# Designing a minibinder for an HTH cro/C1-type protein

The target was a bacterial HTH cro/C1-type domain-containing protein.

Target sequence: MSQIPLVSGTIKQLLKQRQLTYKDVAAHLQLSEASVKRMFSNEQFSLQKLENICELLQLTLCDLFEISQTQQAQISQLSAQQEQELMDNPKLFLVAVCVRDGWLFEDIVSHYRIDEFECIRLLARLDKLNMIQLLPNNNYKLLIAQDFSWIPGGPLEKYIEQQVIGKFLQGDFNQEDSYRFYLRGSYSDATISIIKRRLQQLTKEVAQLNEQDIKLPLNKRQGVGLLMAMRPWQLGQFKSMLRESPDPEGEIR

Starting binder: SEYASEEDEAEAEAEARRVVARMLGARGDDEVDAVLSNYNVSFYFFYVGDDDDGNARLTVVVFYVDRRTGKASPAQVPVTVRRR

Predicted starting complex, target first:
């Protein structure tokens, strides 16, 4: 089916944001209000009427299409089945990461040991899992949000805990574009809540920056891992130095 | 008919792809896919009406985004689809 229903929805939302009504649209298009209501109900727009609506909204057609594309629903969390499928097939997971980062089909095949037929099959699998929309000529549209989260305690989290975090943290952080910092403190519950909220906000900002940068060519980007974590914690070395079972009221939380 | 069928839209898309690919540097139909692979491409179909012979006339708006630069561009392609 046509993408016009998505554009129609975007127009309705923009009108509401600008406090414009179908009466205002009718006046601008020189149509009856009934005709305008029918146009939106049927989601049937001539190109000229769509251009005139854009004029009312002070947008170009290109602006409207770009806004509409951004407003398409994106998955913010994978299902357990989707996570398990990725964990059961390392090449499927690799291609999923590549498509999240906006890689072209040709880039995947040229950079990794995945031939064209295999890559086509892996993209088709991601389409069947509703993680991408496969398009003609091995193109795709990503359906997963850049700030998606894994299922707590799910297959992806277990993989990351077992296979990724240790290797990442034991790596070389002396390079120019590297940063590692360890901080320990004793905080109130209120202070803990403040720190968590700021970490969550940074995660959202990083996802927004990534959405901007995946539009850039691969040779203008560098792969970077970013790990953010906070938990109740005591150094294991110090833990072994604790006295036996002190008065419970004196124990640290 | 009163609107474009899915078959009319598929034929119009194929023609719009050829037109836009040639605008972007394809030297023949065998280069269409290679040229367009550098872009994220979306199609919007606007049924204009039938012509005197009963063929469907559409305007296809091709919205293409350069994967390297992120630049978004539209192209309007009029297409007449022969019906059987």
């Amino acid at each position: 089916m046509s993408q016009i229903p998505l554009v129609s929805g975007t127009i309705k939302q923009l009108l509401k944001q600008r406090q414009l009504t179908y009466k205002d649209v009718a006046a601008h298009l020189q149509l009856s209000e009934a005709s305008v209501k029918r146009m939106f109900s049927n989601e049937q727009f001539s190109l000229q009427k769509l251009e005139n609506i854009c004029e009312l909204l002070q947008l170009t057609l290109c602006d409207l299409f770009e806004i509409s594309q951004t407003q398409q629903a994106q998955i913010s969390q994978l299902s357990a089945q989707q996570e398990q499928e990725l964990m059961d097939n390392p090449k499927l997971f690799l291609v999923a990461v590549c498509v999240r980062d906006g890689w072209l089909f040709e880039d995947i095949v040229s950079h990794y040991r995945i031939d064209e037929f295999e890559c086509i099959r892996l993209l088709a699998r991601l389409d069947k899992l509703n993680m991408i929309q496969l398009l003609p000529n091995n193109n795709y549209k990503l359906l997963i949000a850049q700030d998606f989260s894994w299922i707590p305690g799910g297959p992806l989290e277990k993989y990351i805990e077992q296979q990724v975090i240790g290797k990442f943290l034991q790596g070389d952080f002396n390079q120019e574009d590297s940063y590692r910092f360890y901080l320990r403190g004793s905080y109130s519950d209120a202070t803990i809540s403040i720190i968590k909220r700021r970490l969550q906000q940074l995660t959202k900002e990083v996802a927004q920056l990534n959405e901007q940068d995946i539009k850039l060519p691969l040779n203008k980007r560098q792969g970077v891992g970013l790990l953010m974590a906070m938990r109740p914690w005591q150094l294991g070395q110090f833990k072994s130095m604790l006295r036996e079972s002190p008065d419970p009221e004196g124990e640290i939380r | 008919s009163e609107y474009a069928s899915e078959e009319d839209e598929a034929e119009a898309e194929a023609e719009a792809r050829r037109v836009v690919a040639r605008m972007l540097g394809a030297r023949g139909d065998d280069e269409v896919d290679a040229v367009l692979s550098n872009y994220n491409v979306s199609f919007y179909f606007f049924y204009v009406g039938d012509d005197d012979d009963g063929n469907a006339r559409l305007t296809v708006v091709v919205f293409y985004v350069d994967r390297r630069t992120g630049k978004a561009s539209p192209a309007q392609v009029p297409v007449t689809v022969r019906r059987r």

All structures and changes in binding described here were predicted, not measured.

## The central strands and their flanks

With N40->R + R67->F, the binder was predicted to bind less tightly than the starting design, the first reference. Binder N40, on strand 1, had only grazed target Y140, while loop residue R67 had hydrogen-bonded to target N139. Phenylalanine cannot make that bond, but without a reliable pose the cause remained uncertain.

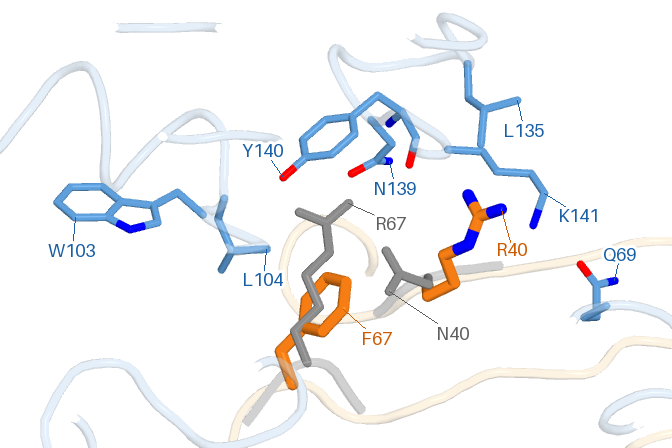
N40->R + R67->F overlaid on the reference pose near target Q69, L135, N139 and Y140, with old side chains gray, new ones orange and target residues blue. Here and below, any dashes link polar atoms that lie close in one sampled model; the text goes by what most predictions agree on, which may be fewer bonds.

With P74->L, the binder's modelled hold tightened greatly, and this mutant became the reference. On strand 3, proline had touched only target C62, whereas leucine also reached L61 and F65, probably filling this hydrophobic patch better. As the pose shifted, binder A72 met target E66, binder S42 lost its hydrogen bond to target Q69, and binder Y44 left target V7.

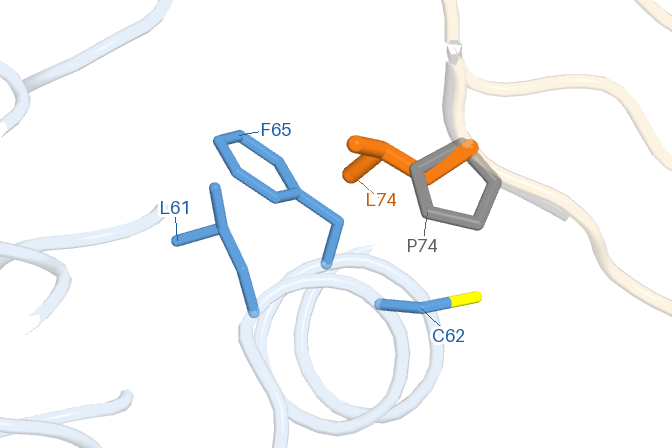
P74->L beside target L61, C62 and F65, with the old binder overlaid on the new pose.

With F46->W, predicted binding weakened. On strand 1, phenylalanine had rested against target I4, S46, L47 and L50. Tryptophan exchanged I4 for F65 and hydrogen-bonded to the backbone of target S2 and F45, but the binder moved and its A72 lost target E66. The larger ring may have fitted only at the expense of the overall pose.

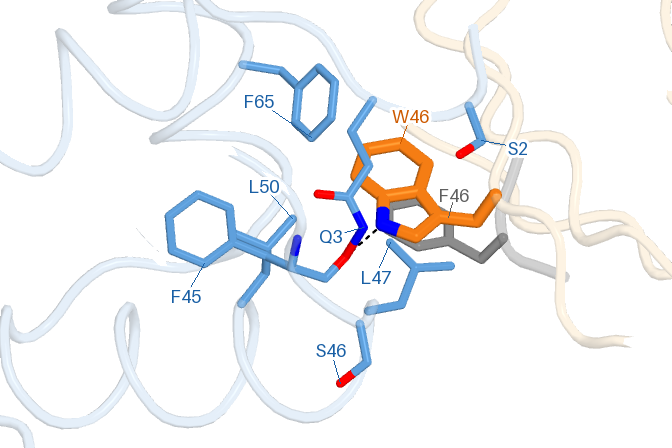
F46->W among target S2, F45, S46, L47, L50 and F65.

With S42->R + Q76->K, the binder was expected to bind about as tightly as before, and the reference was kept. R42 lay against target Q69, which serine had hardly reached, and hydrogen-bonded to the backbone of target D127. On strand 3, K76 turned a hydrogen bond to target E51 into a salt bridge and touched L47, while binder Y3 engaged target Q44. Why these additions brought no clear gain was not evident.

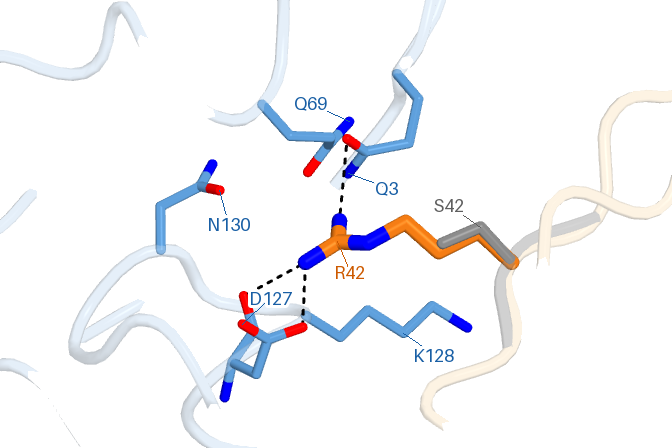
S42->R near target Q3, Q69 and D127, with the old binder overlaid on the new pose.

With F63->Y + A72->S + L74->F, the computed hold loosened sharply. Binder F63, on strand 2, had covered target C62, F65, E66 and Q69, with A72 against E66 and L74 on the hydrophobic patch. A ring at position 74 may have crowded that patch, though no dependable pose emerged to show it.

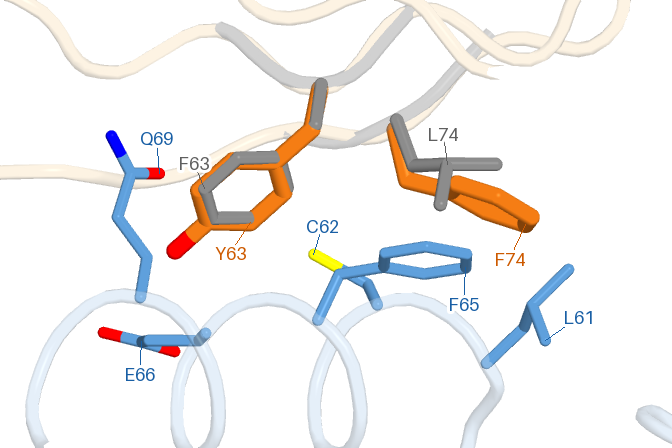
F63->Y + L74->F overlaid on the reference pose at target L61, C62, F65, E66 and Q69.

With N40->R + Y44->A + F63->Y, predicted binding improved, and all three substitutions passed into the reference. Where asparagine had made no lasting contact, R40 formed a salt bridge with target D127 and leaned on Q133. A44 kept tyrosine's contacts with target I4 and F65, and Y63 kept those of phenylalanine.

Binder A72 lost target E66, but strand 1 now met the target's N-terminus: binder S42 touched target Q3, binder F43 formed a backbone hydrogen bond with it, and binder F45 touched target S2. The smaller residue at 44 may have allowed this approach, although its effect was not isolated.

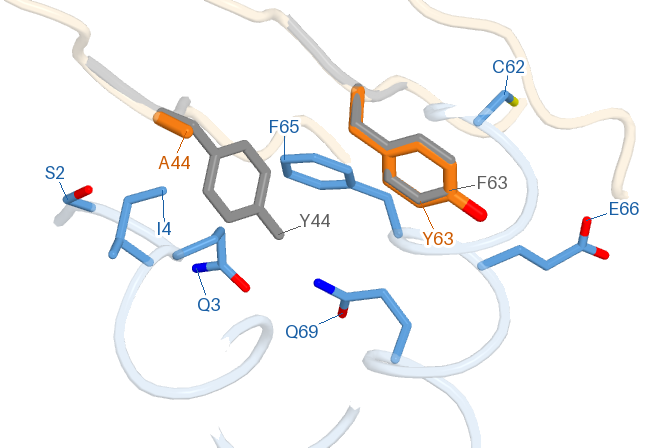
Y44->A + F63->Y near target Q3, I4, F65 and Q69, with the old binder overlaid on the new pose.

## The hydrophobic face and the strand edge

With R40->M + S42->N + L74->V, the binder was predicted to bind far less tightly, and could not be placed reliably. Methionine could not preserve the salt bridge to target D127, asparagine altered the residue beside target Q3, and valine shortened the reach toward target L61 and F65. Any of these might have contributed.

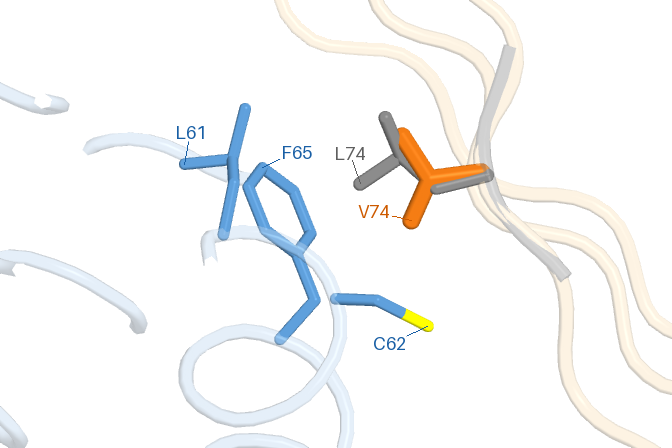
L74->V overlaid on the reference pose beside target L61, C62 and F65.

With S42->H, the modelled hold loosened greatly. Histidine gave up serine's contact with target Q3 and only brushed Q69, and the backbone bond between binder F43 and target Q3 disappeared. Since the longer arginine had been tolerated here in an earlier mutant, the rigid ring seemed a likelier obstacle than size alone.

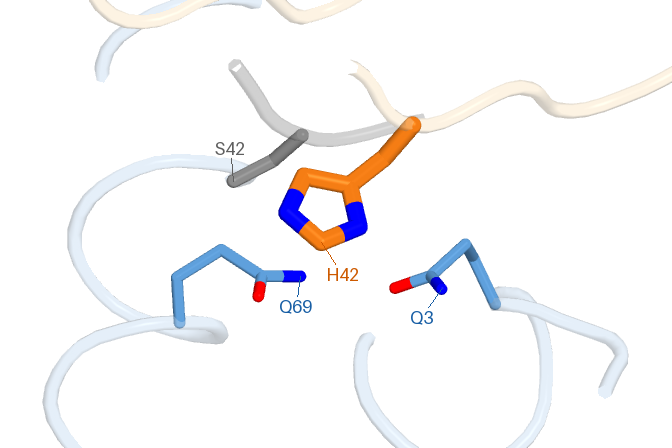
S42->H near target Q3 and Q69.

With V61->I + R67->A + R68->E, predicted binding weakened markedly, leaving no trustworthy pose. Binder V61, on strand 2, had nestled against target L47, L61 and F65, whereas the loop arginines had merely skimmed target L135 and P136. Crowding by isoleucine or the loop's loss of positive charge could have been responsible.

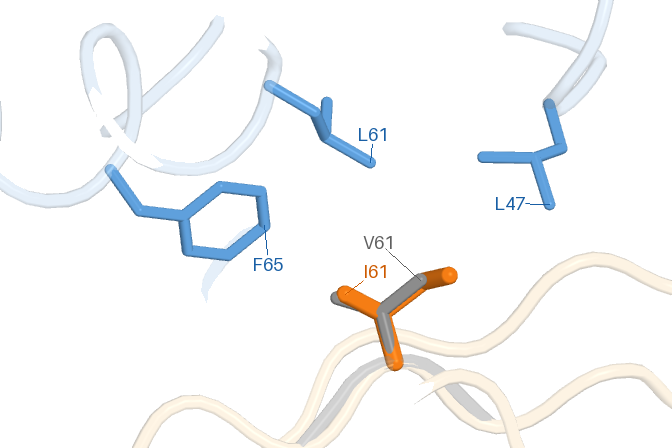
V61->I overlaid on the reference pose among target L47, L61 and F65.

With F43->D + F46->A + V61->N, the binder was expected to bind much less tightly, and its position was uncertain. Binder F43 had bonded to target Q3 through its backbone, which aspartate could in principle also do. However, alanine removed the ring lying on target I4, F45, S46, L47 and L50, and asparagine made position 61 polar, probably depleting the hydrophobic face.

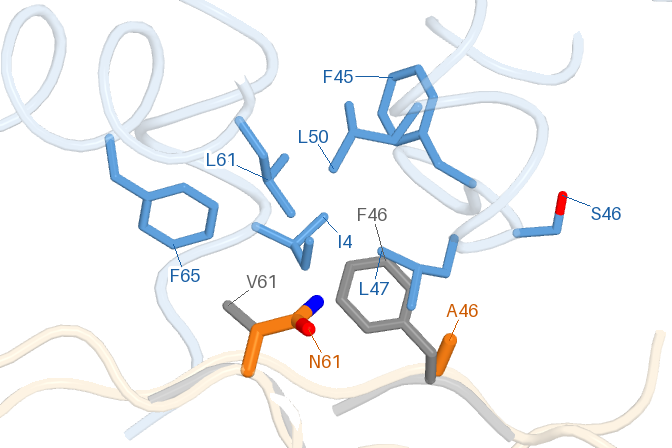
F46->A + V61->N overlaid on the reference pose near target I4, L47, L50, L61 and F65.

With S73->W + L74->I, the computed hold loosened drastically, with no credible pose. Binder S73 had scarcely met target C62, so tryptophan added bulk at the margin. Isoleucine branches closer to the backbone than leucine and may have fitted target L61, C62 and F65 poorly, but the two effects could not be separated.

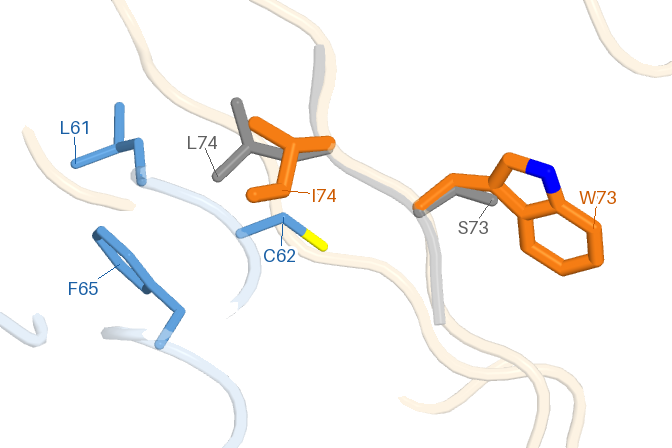
S73->W + L74->I overlaid on the reference pose beside target L61, C62 and F65.

With A44->N + V61->L, predicted binding fell steeply. Both original side chains had touched target F65, with A44 also meeting target I4 and V61 meeting target L47 and L61. A polar amide and a longer aliphatic chain may have suited this snug surface badly, though no reliable pose was available to confirm it.

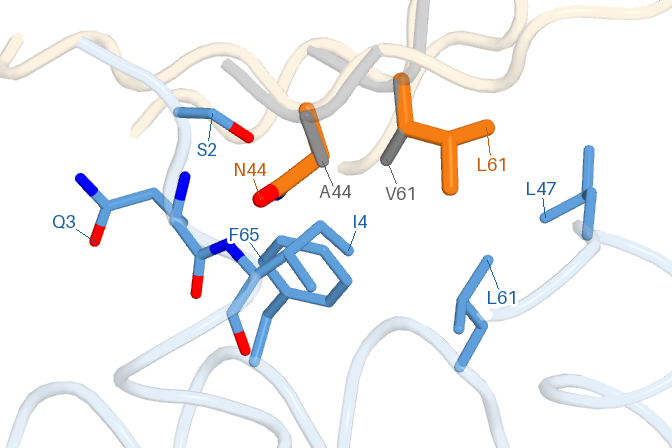
A44->N + V61->L overlaid on the reference pose near target I4, L47, L61 and F65.

With R40->N + V41->P + A44->Y, the binder was predicted to bind less tightly. N40 lost target D127 and Q133, and position 41 still had no persistent contact. Y44 kept target F65 but left I4, and in the shifted pose both it and binder S42 hydrogen-bonded to target Q69. Strand 1 lost its contacts with target S2 and Q3, including the backbone bond. Either tyrosine's bulk or proline's distortion of the strand could have displaced it.

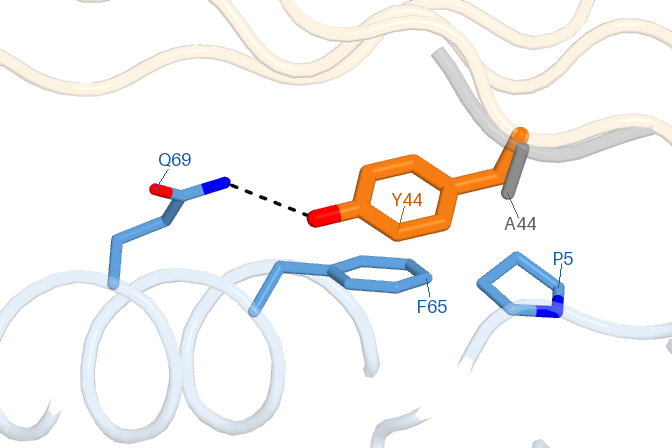
A44->Y near target P5, F65 and Q69, with the old binder overlaid on the new pose.

With A44->G + V61->E, the modelled hold loosened severely, and no convincing pose remained. Glycine removed the methyl group facing target I4 and F65, and glutamate brought a charge to target L47, L61 and F65. Lost packing and the cost of burying a carboxylate were plausible causes.

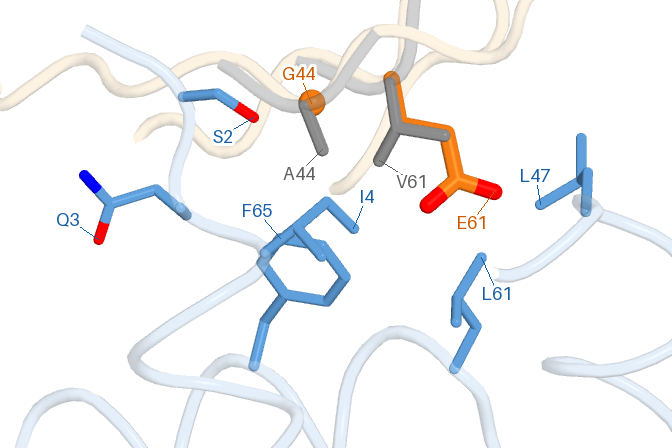
A44->G + V61->E overlaid on the reference pose near target I4, L47, L61 and F65.

## The polar rim and the loop

With S42->R + R67->F, predicted binding improved, and this mutant became the reference. R42 retained target Q3 while adding a hydrogen bond to Q69 and a salt bridge to D127. F67 settled against target L134, where arginine had only grazed L135 and P136, and binder R40 gained a hydrogen bond to target Q69. Each substitution had appeared earlier in a mutant without predicted benefit, suggesting that its value depended on the surrounding residues.

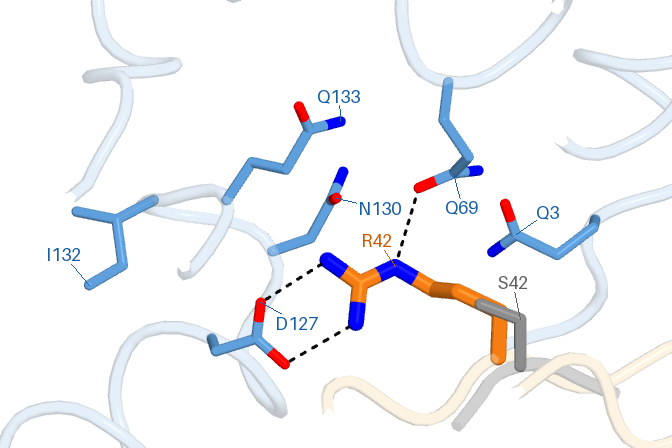
S42->R near target Q3, Q69, D127 and Q133.

## What the target asks of a binder

The best design carried N40->R + S42->R + Y44->A + F63->Y + R67->F + P74->L. It had a confidently modelled interface and was predicted to bind far more tightly than the starting design.

Final binder: SEYASEEDEAEAEAEARRVVARMLGARGDDEVDAVLSNYRVRFAFFYVGDDDDGNARLTVVVYYVDFRTGKASLAQVPVTVRRR

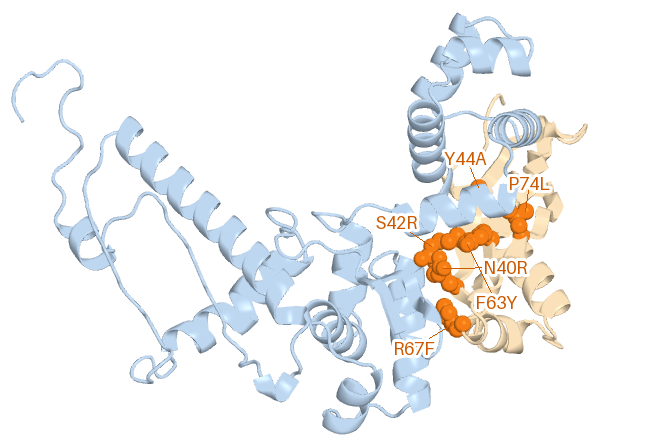
The final complex, with the target pale blue, the binder pale orange and side chains that differ from the start as orange spheres.

The predictions favored a closely fitted hydrophobic face: binder F46 against target I4, L47 and L50, binder V61 against target L47, L61 and F65, and an aromatic ring at binder position 63 across target C62 and F65. Leucine at binder position 74, on target L61, C62 and F65, was the only improvement isolated by a single substitution.

Around this face, the favored design had a small A44 and a backbone bond from F43 to target Q3. Long, positive side chains at binder positions 40 and 42 addressed target Q69 and D127, binder F67 covered target L134, and binder Q76 hydrogen-bonded to target E51.

The predictions argued most directly against tryptophan at binder position 46 and histidine at 42. They also discouraged replacing V61 or L74, even with similar hydrophobic residues, or exchanging A44 for glycine, asparagine or tyrosine, although those substitutions were only tested alongside others.